# A nanobody against a Lachnoanaerobaculum DUF3791 protein

A leucine on one of the target's helices sat at the centre of this site, touched by both CDR1 and CDR3 of the starting nanobody. The target was a DUF3791 domain-containing protein from Lachnoanaerobaculum, possibly a single domain of it.

Target: MEREIIYDISVLEYVLFCIEGLAKKLGKDGREVYQILTEDSDILNSYIVPSYDVLHTQGKDYIIEDILDVMKKRGLTV

Starting nanobody: QVQLVESGGGLVQAGDSLRLACAASGIPSSINLIGWFRQAPGKEREYIARIESDGGGTYYADSVKGRYTISRDNAKNTAYLQMNSLKPEDTANYYCAALTGFNSGGRRGIKLYWGQGTQVTVSS

Structure prediction before any mutation:
Amino acid sequence: MEREIIYDISVLEYVLFCIEGLAKKLGKDGREVYQILTEDSDILNSYIVPSYDVLHTQGKDYIIEDILDVMKKRGLTV
Amino acid sequence: QVQLVESGGGLVQAGDSLRLACAASGIPSSINLIGWFRQAPGKEREYIARIESDGGGTYYADSVKGRYTISRDNAKNTAYLQMNSLKPEDTANYYCAALTGFNSGGRRGIKLYWGQGTQVTVSS
Repeated sequence: MEREIIYDISVLEYVLFCIEGLAKKLGKDGREVYQILTEDSDILNSYIVPSYDVLHTQGKDYIIEDILDVMKKRGLTV
Repeated sequence: QVQLVESGGGLVQAGDSLRLACAASGIPSSINLIGWFRQAPGKEREYIARIESDGGGTYYADSVKGRYTISRDNAKNTAYLQMNSLKPEDTANYYCAALTGFNSGGRRGIKLYWGQGTQVTVSS
């Protein structure tokens, strides 16, 4: 029996972790962060999701700072 | 349009139970995950529970494990959070979030939807 699985639960929870961690760090609502990552940029689906295998084992501060660096390099004002 | 609406909050006494609901409408694909968060006044948001689309794959934070049970009714596109043995420290705004997969131009991605929250107040 084969089913279509879009994403493992661990990747989905990693996304939640990143959005809430960025929201806390930036002093913004999670909805604002989501808009920044998906409307003002493509970072959620072009970087955060694909980087799961490399980053998910790192500490919270490292992961959030890494994403912040990508946001800066792509010209986002945060 | 996609909408998540929480309900079931209220004022209760310590030891009481409440059931919260997170009703989703307008979501075009199956919801991969529904999660619950809470935020007490002056505290950081806490990720407390989630359930996968097939009704399995549950998670509970240690602060609520054994007292809270998450479930879902796919026919109603609704997740429930049963909260038992409530304590004053469970007082918070409770809100849900849903994650779905999408396919746009041959590229798959994740979308996130948020509810507005429902207040739970537990008096001693």

All structures and effects described here were computed from models of the interface, and none was measured. Numbering runs sequentially along each chain, without an antibody scheme. Every swap was made in the nanobody, on the best design so far, called the incumbent.

## The helix face and the N-terminus

The first candidate swapped E to W at position 52, where the CDR2 glutamate had rested against the target's I9. Computed binding went down. No reliable pose emerged, so crowding by the large ring was only a possible explanation.

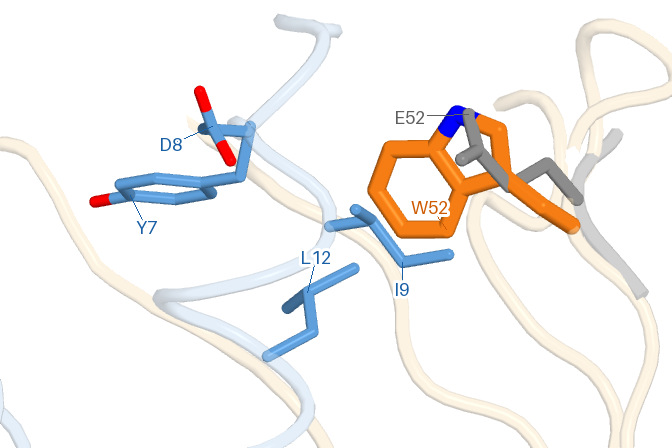
E to W at position 52 near target Y7, D8, I9 and L12, with the old side chain gray, the new one orange and target residues blue. Dashes in these pictures mark polar contacts in a single prediction; some don't hold up in repeat predictions, and the text doesn't count them.

Next came L to V at position 33 and R to A at 107. The leucine had touched target I9 and L12, and the arginine had formed a salt bridge with target D42. Computed binding fell, again without a dependable pose. Either shortened side chain could have been responsible.

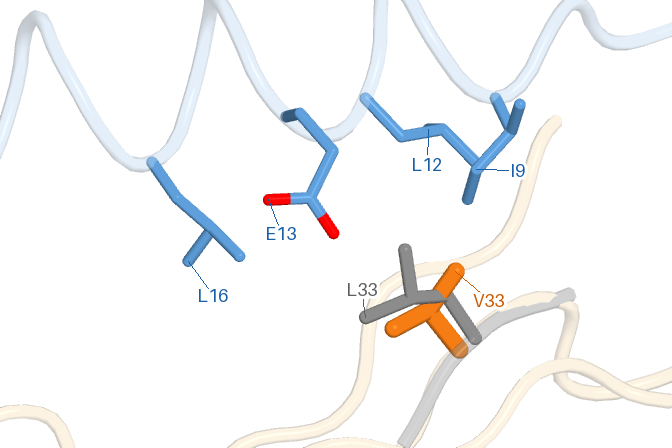
L to V at position 33, beside target I9, L12, E13 and L16.

In CDR3, N to I at position 103 and S to R at 104 replaced residues with no steady target contact. Computed binding rose, and this candidate became the incumbent. I103 lay against target R3 and I5, with a backbone-to-backbone hydrogen bond to R3, while R104 formed a salt bridge with target E2. Engaging the N-terminal segment probably helped, though neither swap was tested alone.

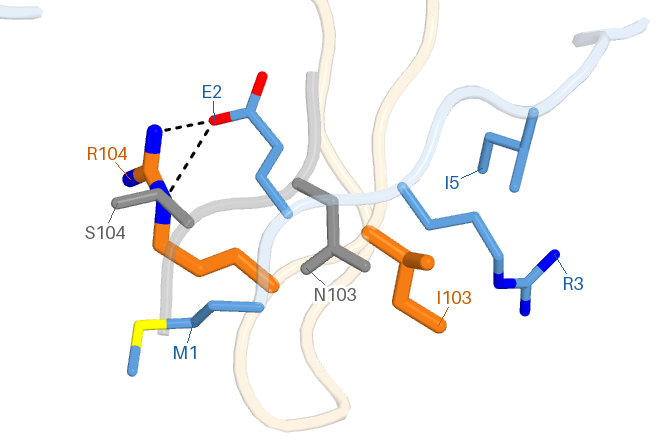
N to I at position 103 and S to R at 104, near target M1, E2, R3 and I5.

## CDR3 and the surface around L12

The following candidate combined N to L at position 32, L to G at 99, F to Y at 102 and I to F at 110. The old residues had all touched the target: N32 at I6, L12 and the Y7 backbone; L99 at L12 and L16; F102 at E2 and N45; and I110 at Y7, L12, V15, N45 and V49. Computed binding went down. Y102 hydrogen-bonded to target N45, but L32 and G99 only grazed the surface, and F110 lost target Y7 and V15 while reaching V11. Thinner coverage of the helix plausibly outweighed the gains.

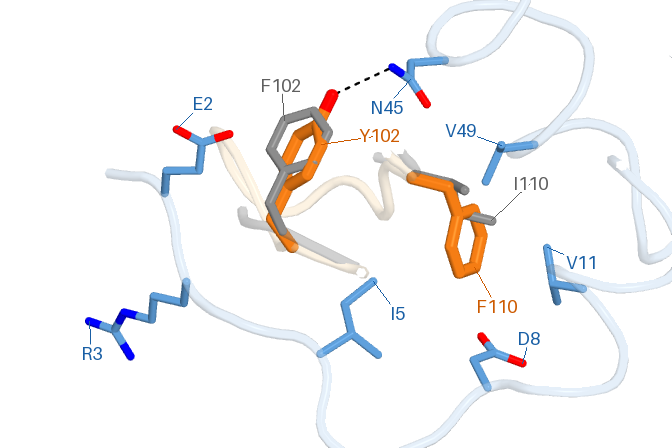
I to F at position 110 and F to Y at 102, with target E2, R3, I5, D8, V11, N45 and V49.

L to I at position 33 was paired with G to M at 109. The leucine had covered target I9 and L12, and the glycine's backbone had hydrogen-bonded to target Y7. Computed binding declined. Those contacts survived and M109 reached target N45, but the nanobody's N32 lost its bond to the Y7 backbone and its L99 left target L16, suggesting a costly readjustment.

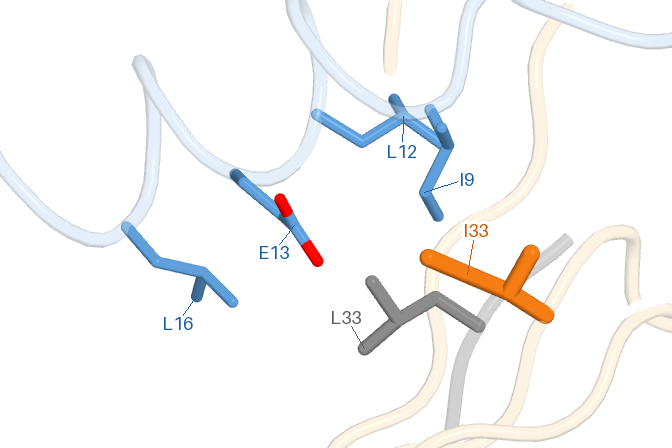
L to I at position 33, beside target I9, L12, E13 and L16.

G to R at position 109 then replaced the same Y7-bonded glycine on its own. Computed binding dropped. The arginine kept that bond, touched target N45 and formed a salt bridge with target D42. However, the nanobody's S29, N32 and Y47 lost contacts with target E4, Y7 and L16 respectively, which may have cost more than the charge pair supplied.

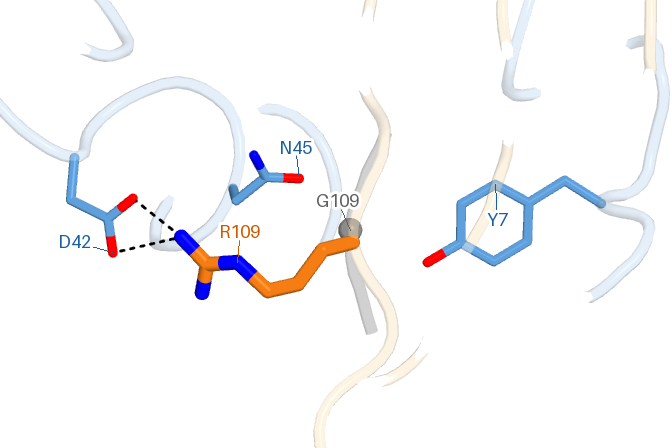
G to R at position 109, near target Y7, D42 and N45.

Another candidate made I to V at position 103, which had touched target R3 and I5, and G to L at 109, beside target Y7. Computed binding went down. Both backbone bonds held and L109 met target N45, but V103 no longer packed against target R3, a possible source of the loss.

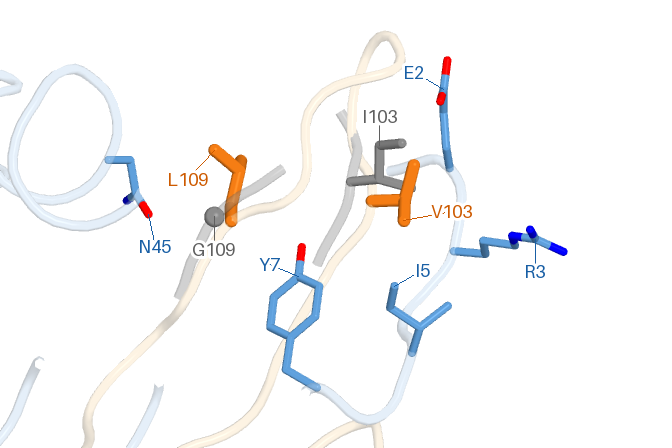
I to V at position 103 and G to L at 109, with target E2, R3, I5, Y7 and N45.

S to D at position 29 and S to N at 30 came with L to F at 99 and G to L at 101. S29 had hydrogen-bonded to target E4, S30 had brushed E4 and I6, L99 had covered target L12 and L16, and G101 had shared a backbone bond with target I5. Computed binding fell steeply, leaving no trustworthy pose. An acid near E4 or added bulk in CDR3 might have been to blame.

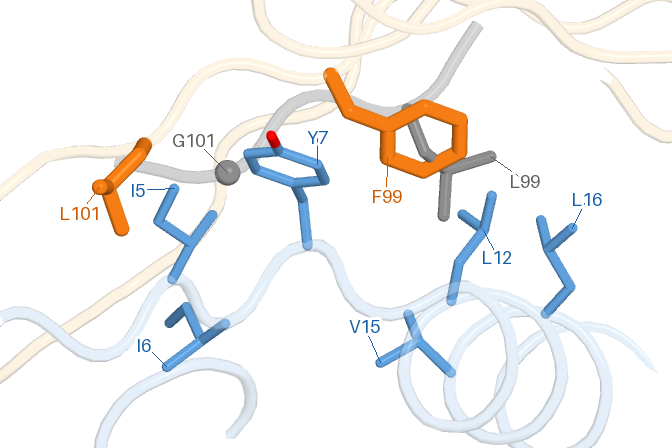
L to F at position 99 and G to L at 101, with target I5, I6, Y7, L12, V15 and L16.

The next set was L to Q at position 33, E to D at 52, R to S at 107 and K to G at 111. L33 had touched target I9 and L12, and E52 target I9, while R107 and K111 had formed salt bridges with target D42 and E2. Computed binding went far down, and the pose was uncertain. The set removed both charge pairs and put a polar group on a hydrophobic patch, so no single cause could be assigned.

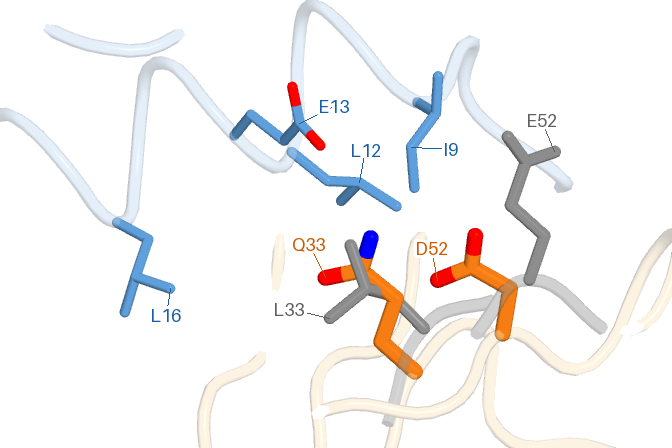
L to Q at position 33 and E to D at 52, near target I9, L12, E13 and L16.

L to Y at position 99, over target L12 and L16, was combined with G to F at 109, bonded to target Y7. Computed binding decreased. Y99 still touched both leucines, but F109 lost the Y7 bond while meeting target N45. CDR1 contacts also rearranged, perhaps to accommodate the rings.

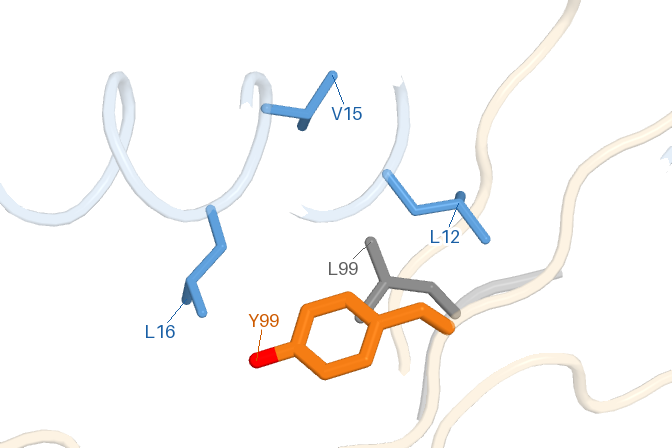
L to Y at position 99, beside target L12, V15 and L16.

## The Y34 and V49 side

L to I at position 112 altered a residue that had packed against target Y34 and hydrogen-bonded to it through the backbone. Computed binding went up, making this the incumbent. Isoleucine made the same contacts, so they did not explain the gain.

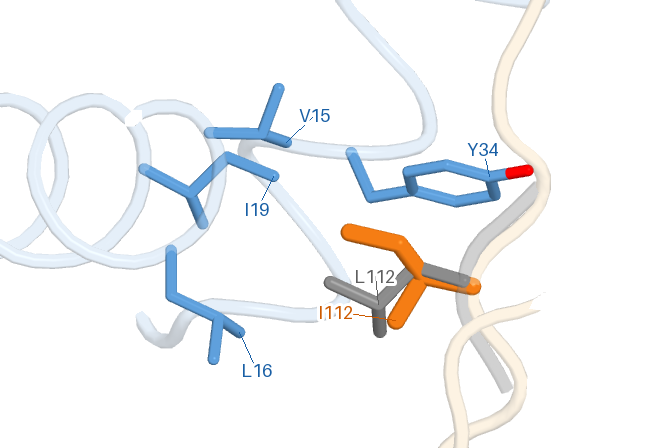
L to I at position 112, near target V15, L16, I19 and Y34.

I to F at position 110 was then tried alone. The isoleucine had nestled among target Y7, V11, L12, V15 and V49, with a backbone bond to target N45. Computed binding fell sharply, and no convincing pose remained. This hydrophobic hollow probably suited a compact branched chain better than a rigid ring.

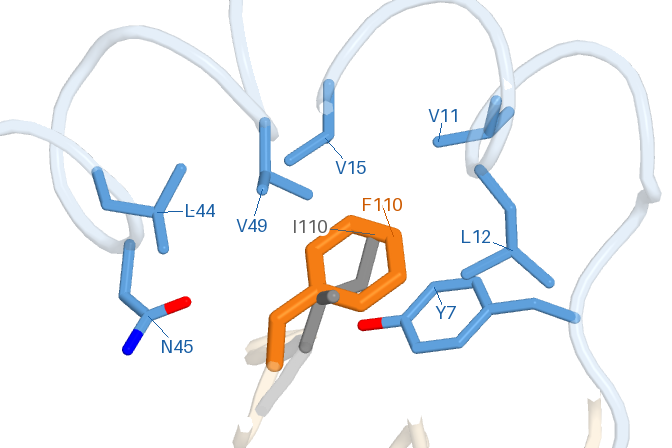
I to F at position 110, among target Y7, V11, L12, V15, L44, N45 and V49.

One candidate joined D to R at position 54, T to R at 100, G to R at 109 and I to V at 110. D54 and T100 had made no steady contact, G109 now only skimmed target Y7 and N45, and I110 occupied the hollow. Computed binding rose, and all these swaps entered the incumbent. R54 touched target I6, R100 paired with target E2, and R109 lay against target N45. V110 retained target L12, V15, V49 and the N45 bond. Added positive charge may have suited this acidic target, but R109 had lowered computed binding earlier, so it was either context-dependent or carried by its companions.

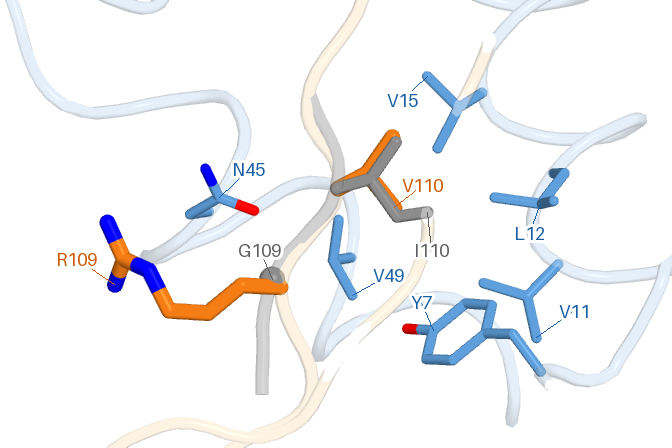
I to V at position 110 and G to R at 109, with target Y7, V11, L12, V15, N45 and V49.

## Around D8, I9 and L16

E to I at position 52, against target I9, accompanied G to S at 101, which had lightly touched target I5, Y7 and L12. Computed binding went up, and the pair was carried forward. I52 stayed on I9, S101 packed against target D8 and L12, and the nanobody's R108 gained a salt bridge with D8. A nonpolar partner for I9 and closer engagement of D8 were both plausible contributors.

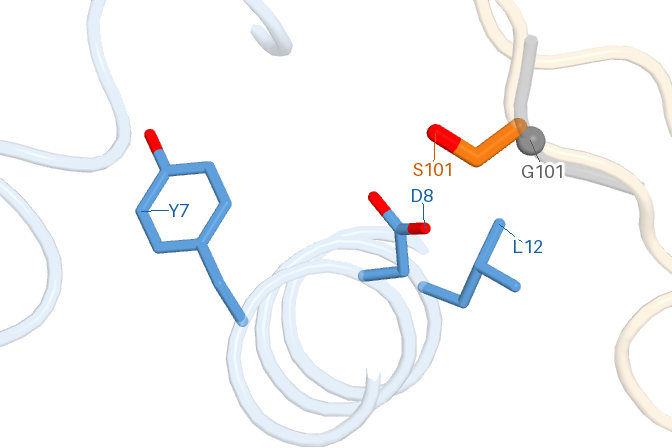
G to S at position 101, near target Y7, D8 and L12.

S to A at position 101 removed the hydroxyl from that serine beside target D8 and L12. Computed binding went down. Alanine kept L12 but lost D8, suggesting that a small polar group better suited the acidic neighbour, although other contacts shifted too.

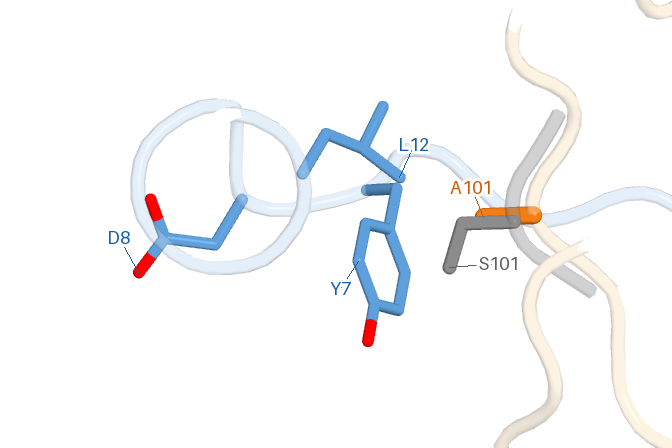
S to A at position 101, near target Y7, D8 and L12.

I to R at position 52 and I to Y at 112 replaced the isoleucines on target I9 and Y34 respectively. Computed binding dropped a long way. R52 added a salt bridge with target E13, and Y112 reached target L16, I19 and E20. Yet the pose shifted and the nanobody's Y47 lost its hydrogen bond to E13, so the larger side chains may have displaced a better arrangement.

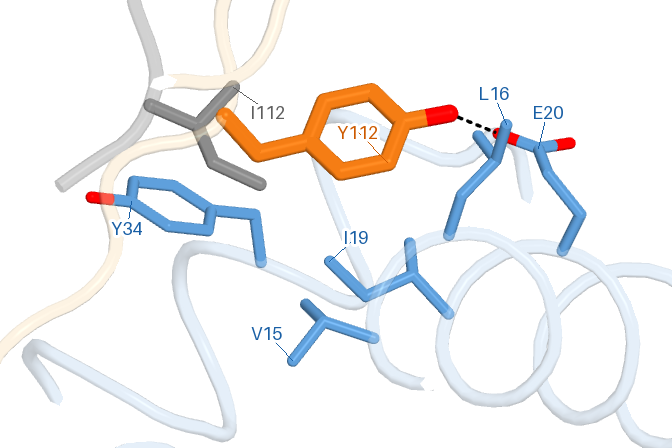
I to Y at position 112, with target V15, L16, I19, E20 and Y34.

## What the target wanted

The best design was the incumbent carrying I52, R54, R100, S101, I103, R104, R109, V110 and I112. Its computed binding was far above that of the start, with a confidently predicted interface.

Best design: QVQLVESGGGLVQAGDSLRLACAASGIPSSINLIGWFRQAPGKEREYIARIISRGGGTYYADSVKGRYTISRDNAKNTAYLQMNSLKPEDTANYYCAALRSFIRGGRRRVKIYWGQGTQVTVSS

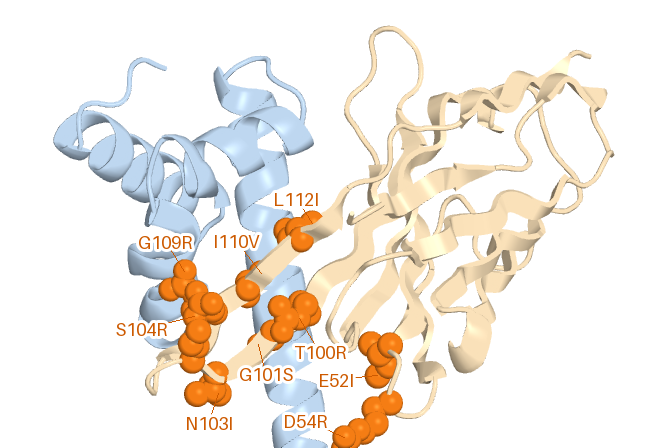
The whole final complex, with the target pale blue, the nanobody pale orange and side chains that differ from the start as orange spheres.

The predictions favored compact aliphatic residues on the hydrophobic surface: L33 and I52 on target I9, L99 on target L12 and L16, valine or isoleucine at 110 against target L12, V15 and V49, and I112 on target Y34. The framework also carried the interface, with F37 on target L16 and W114 across target I19, G30, R31 and Y34.

Around that core, the models favored polar partners: S101 and R108 for target D8, Y47 and R50 for target E13, and E44 for target K24. Backbone bonds from positions 110, 112 and 115 held target N45, Y34 and R31. The N-terminal contacts of R100, I103 and R104 did not persist in the final model, making them less certain guides.

The predictions argued against tryptophan at 52, phenylalanine at 110 and alanine at 101, and less directly against aromatic rings at 99 and 112. A new salt bridge did not ensure higher computed binding when established contacts were lost with it.